Nanobody design against a Bradyrhizobium antibiotic biosynthesis monooxygenase family protein

The surface that the nanobody covers consists of a helical stretch, neighbouring beta strands and short loop segments, and it mixes nonpolar and charged side chains. The target is an antibiotic biosynthesis monooxygenase family protein from Bradyrhizobium, possibly a single domain of it. All structures and outcomes described here are computed, and none has been checked by experiment.

Target sequence: MFLRLYWSRLQPGAWEAVHDLYRRDFSRTNVPGRLGRWVTQDTNDPDCIITVTLWEDQAAIQAWESSEQYARSIVAIRPHLLGSQTVSLCEVKLEYPSGLLQALQQAAERFPLSPA

Starting nanobody: DVQLVESGGGLVQAGGSLGLSCAASGTISSYNLMGWYRQAPGKQREMVATSFNNGVILYADSAKGRFTISRDNAKNTVYLQMNSLKPEDTAVYYCNYFVLGYNEEADDYWGQGTQVTVSS

Predicted complex (target, then binder):
Amino acid sequence: MFLRLYWSRLQPGAWEAVHDLYRRDFSRTNVPGRLGRWVTQDTNDPDCIITVTLWEDQAAIQAWESSEQYARSIVAIRPHLLGSQTVSLCEVKLEYPSGLLQALQQAAERFPLSPA
Amino acid sequence: DVQLVESGGGLVQAGGSLGLSCAASGTISSYNLMGWYRQAPGKQREMVATSFNNGVILYADSAKGRFTISRDNAKNTVYLQMNSLKPEDTAVYYCNYFVLGYNEEADDYWGQGTQVTVSS
């Protein structure tokens, strides 16, 4: 299983607009092989937003990054960004407690990440 | 580093046509977006059309049916054919190159812009 970390910095005061984009457009999309999504704000830097996604495999990430949905999300968020963005792709090598990621996968299958 | 060379633009009568091109050179990512944005006086810059080098294309609603973006991946060049031009299409048109890379900063480069003027 893989974590994808999207590191971004916002224009000052842009959080409300970006939050609305994530809540409405991004989090409502059911993406094959994506098991979870967390949009996080750095506690020491309110303009630093790190989006963490959990994925079954790299093929699912590549399919997402080649999709129209990904293209639309990039175009939508860019006006609110200030300078640098990066992506880190991490393979999960150790987990505690054992079976945690399997439990999250089972939960995602019971409760799809569709909007309410 | 990426360099963008824009060409095209100019003055055209309403209902006319105009073509723009933008060639990217330098260190080119195998996965990138290239496209066109425009800015009219007193307005915010807006997307017109964007093309991924994987074949995905996006159009603004104002461009659909009149404008066509196309791409030559071998030349890293993007083209915008603008037909049925209206006075409201008058703006400075900017070429954009964008990549969100792994373990490196995003590449975001803009052309210097070219004026498109549509007279009634």

Residues are numbered sequentially along each chain, not by an antibody scheme. In the starting model, the binder's CDR2 lies against the target's helical face around Y70 and A71, while CDR3 pairs backbone to backbone with target Q85 and V87. Binder Y37, N96 and D108 surround target R78. Each candidate is made from, and compared with, the best design so far, called the reference.

The first candidate, G101Y in CDR3, leaves predicted affinity about the same. The glycine makes a backbone hydrogen bond with target V87, whereas the tyrosine only grazes target T86 and V87, and binder Y102 loses its close fit against target E65. These contacts do not explain why the change costs so little. The starting design remains the reference.

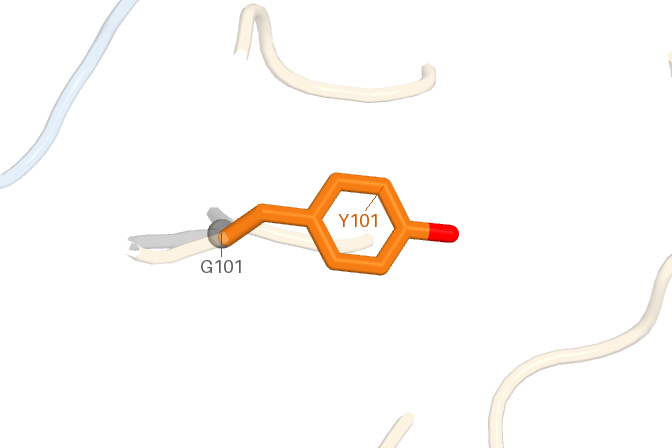
G101Y is shown with the old side chain in gray and the new one in orange; target residues, blue in these close-ups, are too distant to be drawn here. Here and below, any dashes link polar atoms that lie close in one sampled model; the description keeps to bonds found in a majority of the models.

Combining G101N, Y102I and E105I in CDR3 brings a large predicted loss. The complex can no longer be modelled with confidence, so the new contacts are unknown. In the reference, G101 hydrogen-bonds to target V87, Y102 to target E65, and E105 to target S84. Isoleucine side chains cannot form such bonds, which may contribute, but no single mutation can be blamed. None is kept.

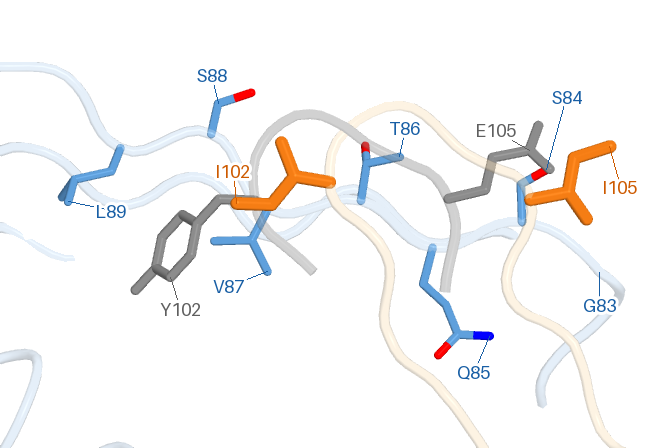
Y102I and E105I are shown beside target residues G83 through L89.

With V56I and L58I in CDR2 and G101I in CDR3, predicted affinity increases. The longer side chain at 56 keeps its contact with target E68 and reaches S67 as well. I58 still rests on target A71 and R72 but leaves E68. I101 gives up the backbone hydrogen bond and only brushes target V87, and binder L100 draws away from target Q85 and V87. A better fit of CDR2 along the helix is a plausible explanation, although the three effects cannot be separated. This candidate becomes the reference.

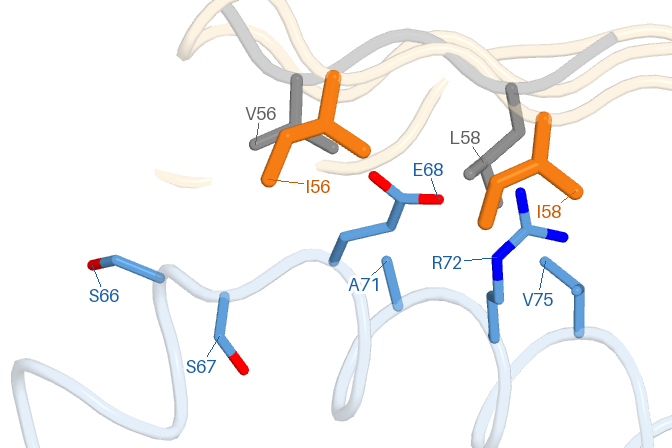
V56I and L58I are shown with target S66, S67, E68, A71, R72 and V75.

E104A in CDR3 produces no clear change in predicted affinity. Glutamate and alanine alike make only glancing contact with target Q85, T86 and V87, though binder L100 regains its contact with V87. The charge at 104 seems to contribute little, and the reference stays.

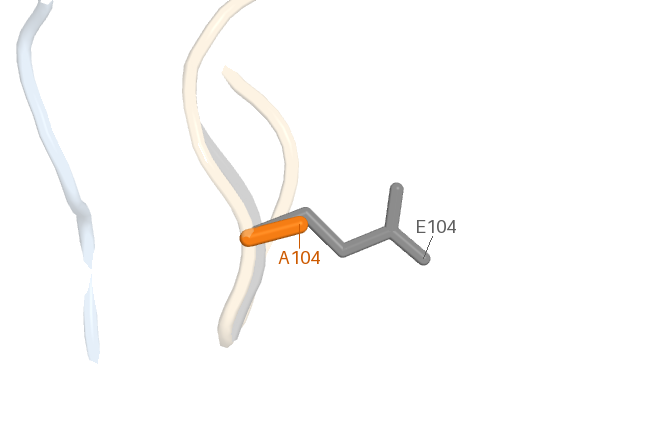
E104A is shown with no target residue near enough to draw.

Predicted affinity decreases sharply with I58L in CDR2 and I101D in CDR3. No reliable binding geometry emerges to replace the reference's, where I58 meets target A71 and R72 and I101 skims V87. Leucine at 58 was accommodated in the starting design, so the aspartate is the likelier cause, perhaps because it puts a charge near the nonpolar V87. Both mutations are dropped.

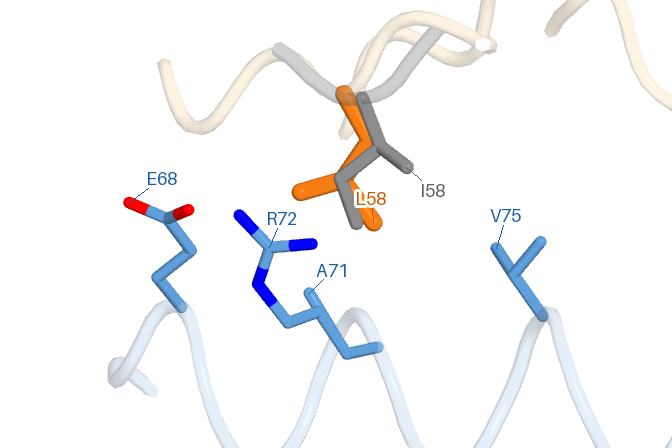
I58L is shown with target E68, A71, R72 and V75.

The CDR3 mutation Y102E gives a predicted loss. In the reference, the tyrosine hydrogen-bonds to target R4 and E65 and lies against E65, V87, S88 and L89. Glutamate retains only the contact with L89. It lacks the ring's broad surface and may also be repelled by E65, so the site appears to prefer a large, neutral side chain with a polar tip. Y102 stays.

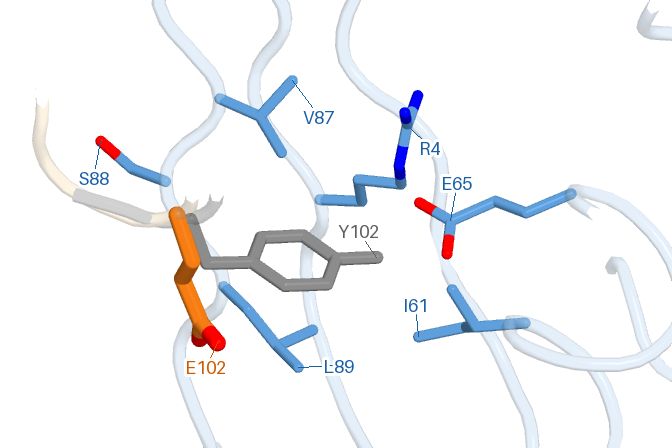
Y102E is shown among target R4, I61, E65, V87, S88 and L89.

L33F in CDR1 gives a predicted gain. Leucine hardly reaches target I74 and V75, while phenylalanine settles against Y70, A71 and I74. Binder L100 also recovers its contacts with target Q85 and V87. The larger ring probably fills space over a nonpolar patch of the helix that leucine leaves open. F33 is carried into the new reference.

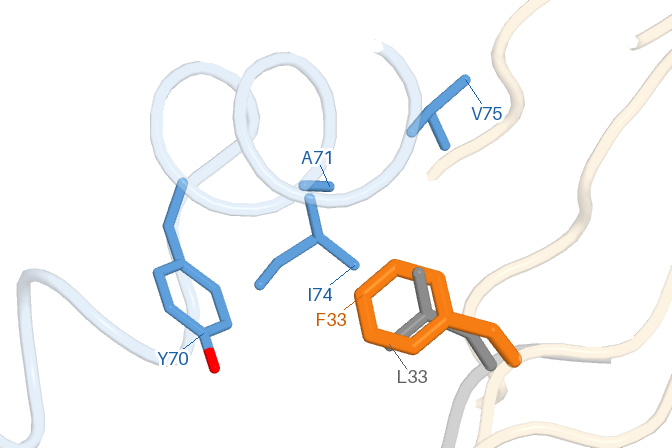
L33F is shown with target Y70, A71, I74 and V75.

For E104N in CDR3, predicted affinity holds steady. Like the glutamate, asparagine sits at the fringe of target Q85 and T86, and it also grazes V87. Elsewhere, binder Y102 picks up target R4 and S88 while L100 loses V87. As with alanine, removing this charge seems to matter little, and the mutation is not kept.

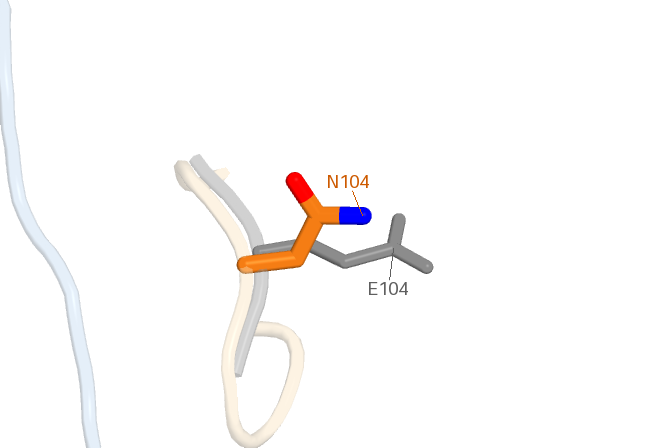
E104N is shown with no target residue within drawing range.

When F33L in CDR1 is paired with L100I in CDR3, predicted affinity decreases. Position 33 goes back to a faint contact with target I74. L100 touches target Y6, Q85 and V87, but isoleucine, which branches nearer the backbone, reaches only V87. Binder N103 gains a hydrogen bond to the backbone of target L89, and A106 loses its snug fit against Q85. Undoing L33F could by itself explain the loss, so the cost of L100I is uncertain. The reference is unchanged.

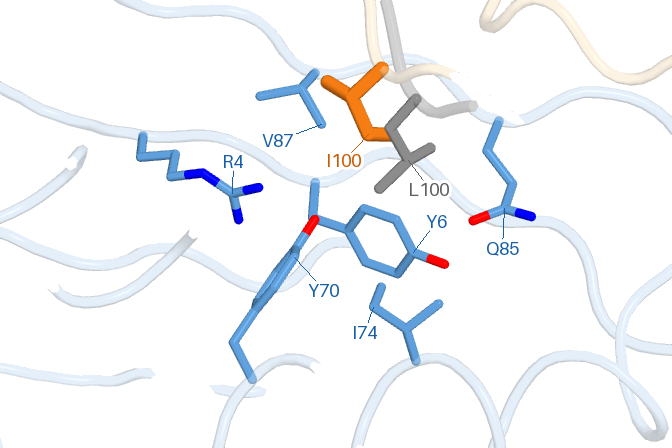
L100I is shown with target R4, Y6, Y70, I74, Q85 and V87.

F98Y and A106S, both in CDR3, together yield a predicted gain. Each adds a hydroxyl near target Q85. Y98 keeps the ring's contacts with target I74 and R78 and now hydrogen-bonds to Q85. S106 preserves the backbone pairing with Q85 and adds a side-chain hydrogen bond to that residue's backbone. Binder Y102 also gains target R4 and S88, while E105 loses its bond to S84. Satisfying the polar groups of Q85 may explain the gain, though neither mutation is tested alone. Both enter the reference.

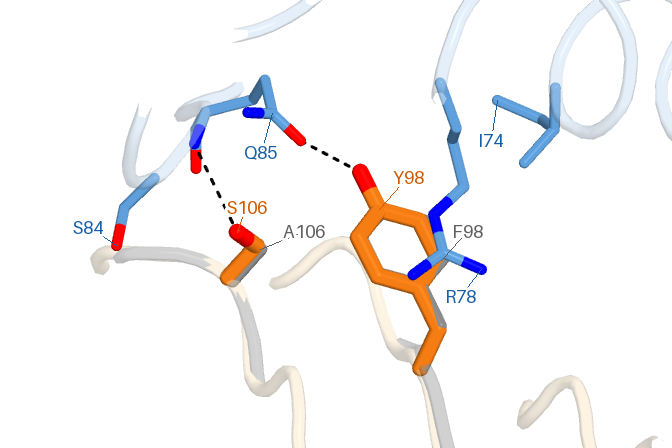
F98Y and A106S are shown with target I74, R78, S84 and Q85.

Predicted affinity increases with Y31R in CDR1, N54E in CDR2 and E104A in CDR3. Y31 has no stable target contact in the reference, whereas arginine lies against target E65 and forms a salt bridge with it. E54 gives up the asparagine's hydrogen bond to the backbone of target S66, and position 104 remains peripheral. Binder F52 gains contacts with target E65, Y70 and A71, while binder M47 and T50 leave V75 and Y102 loses its bond to R4. The new charge pair is the most plausible contributor, but it is not isolated. All three mutations are carried forward.

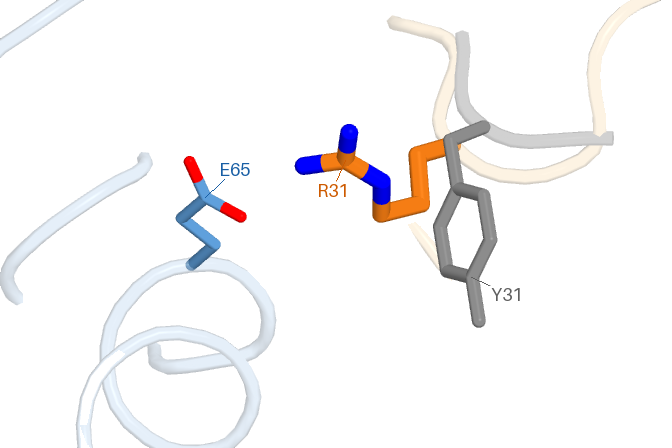
Y31R is shown with target E65.

F52Y in CDR2 makes little difference to predicted affinity. Phenylalanine lies against target E65, S66, Y70 and A71. Tyrosine keeps Y70 and A71 and trades the other contacts for a hydrogen bond to the E65 backbone, while binder R31 gains a bond to target S66. The exchange appears roughly even, and F52 is retained.

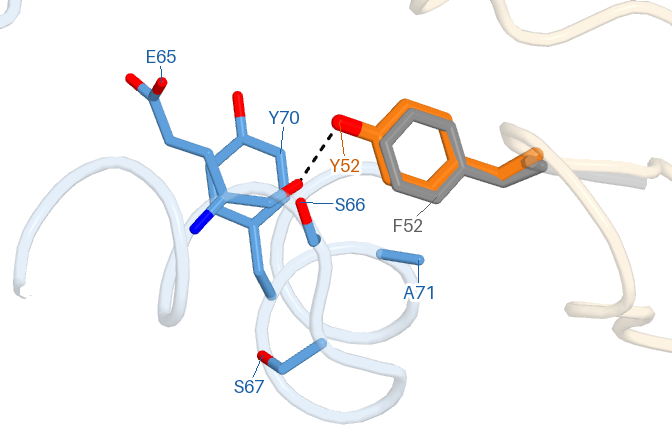
F52Y is shown with target E65, S66, S67, Y70 and A71.

Combining F52Y with S30G in CDR1 and E105P in CDR3 is also neutral for predicted affinity. Neither residue at 30 holds a contact with the target. Y52 again bonds to the backbone of target E65, this time keeping the close fit against it. Proline loosens the contact that E105 has with target S84, while binder S106 moves against Q85. Positions 30 and 105 seem tolerant, but the reference stands.

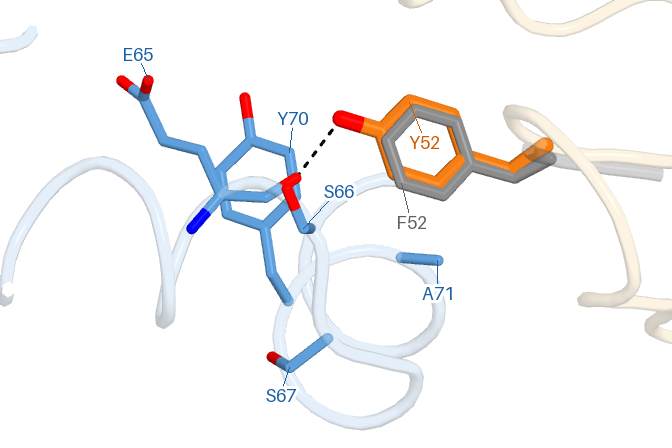
F52Y, one of this candidate's mutations, is shown beside target E65, S66, S67, Y70 and A71.

With I57L in CDR2, predicted affinity is essentially unchanged. Both isomers only skim target R72, so their different branching probably has little to act on. I57 stays.

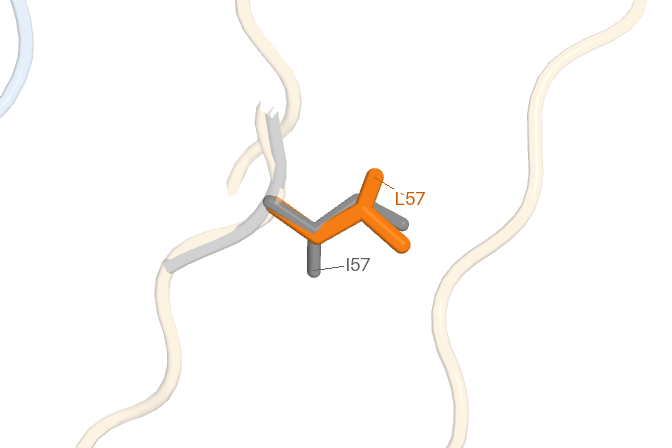
I57L is shown with no target residue close enough to include.

F33Y in CDR1 causes a large predicted loss. The ring still meets target A71 and I74 but loses V75, which binder M47 and T50 touch instead. The salt bridge from binder R31 to target E65 disappears, and binder F52 loses E65 and Y70. A hydroxyl may be hard to accommodate on this nonpolar patch, shifting CDR1 and CDR2 along with it. The reference keeps F33.

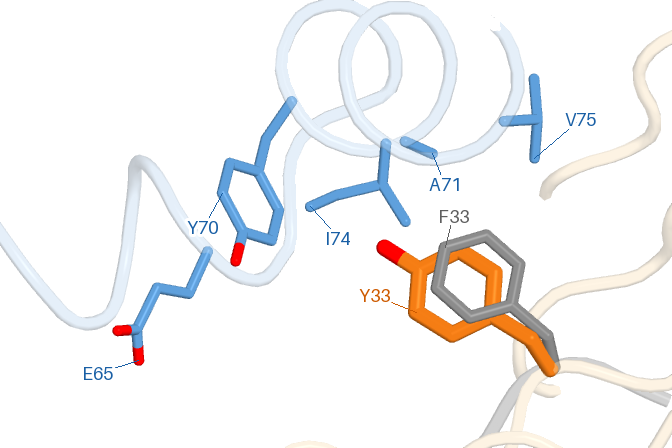
F33Y is shown with target E65, Y70, A71, I74 and V75.

N96R in CDR3 results in a predicted loss. Asparagine hydrogen-bonds to target R78, whereas arginine places a second positive charge beside it. The salt bridge between binder R31 and target E65 is lost too. Repulsion from R78 is the likely cause, and the mutation is discarded.

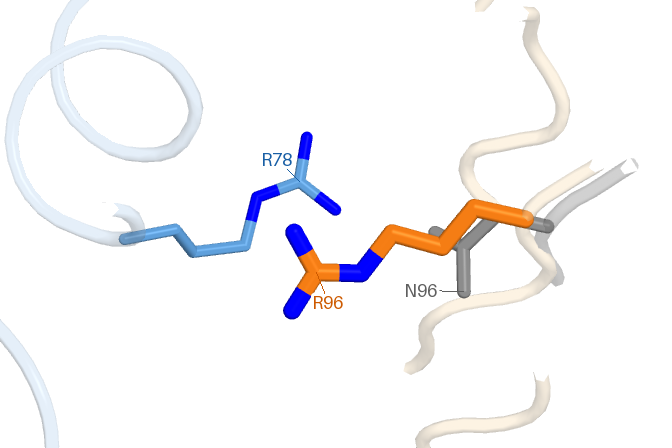
N96R is shown with target R78.

The best design overall is the reference established by Y31R, N54E and E104A, which also carries L33F, V56I, L58I, F98Y, G101I and A106S. Its interface is modelled with confidence, and it shows a large predicted gain over the start.

Final nanobody: DVQLVESGGGLVQAGGSLGLSCAASGTISSRNFMGWYRQAPGKQREMVATSFNEGIIIYADSAKGRFTISRDNAKNTVYLQMNSLKPEDTAVYYCNYYVLIYNAESDDYWGQGTQVTVSS

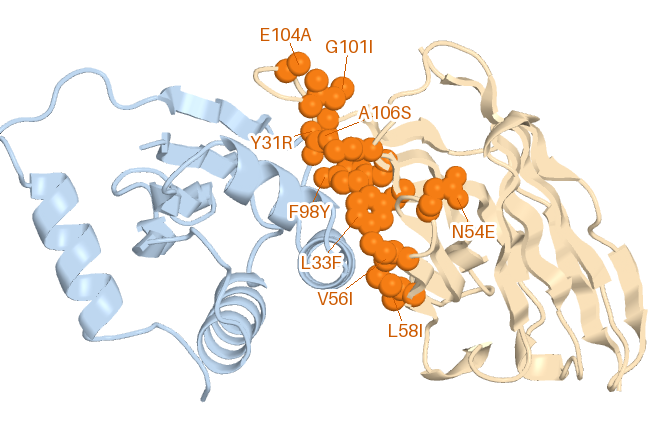
The whole final complex is shown with the target in pale blue, the binder in pale orange and side chains that differ from the start as orange spheres.

On the target's helix, the predictions favor nonpolar cover around A71, I74 and V75. Phenylalanine at binder position 33 does better than either leucine or tyrosine, position 52 accepts phenylalanine or tyrosine, and isoleucines at 56 and 58 belong to a favorable combination. The charged target residues call for complementary partners: E65 is met by binder R31 and Y102, and R78 by binder Y37, N96 and D108. Along the target's strand, the favored design pairs the backbones of binder N103 and S106 with V87 and Q85, places L100 against Y6, Q85 and V87, and offers Q85 hydroxyls from 98 and 106, although support for those comes only as a pair. Binder positions 30, 57, 104 and 105 appear to tolerate some change. The predictions argue against a hydroxyl on the ring at 33, a positive charge at 96, glutamate at 102 and, less certainly, aspartate at 101.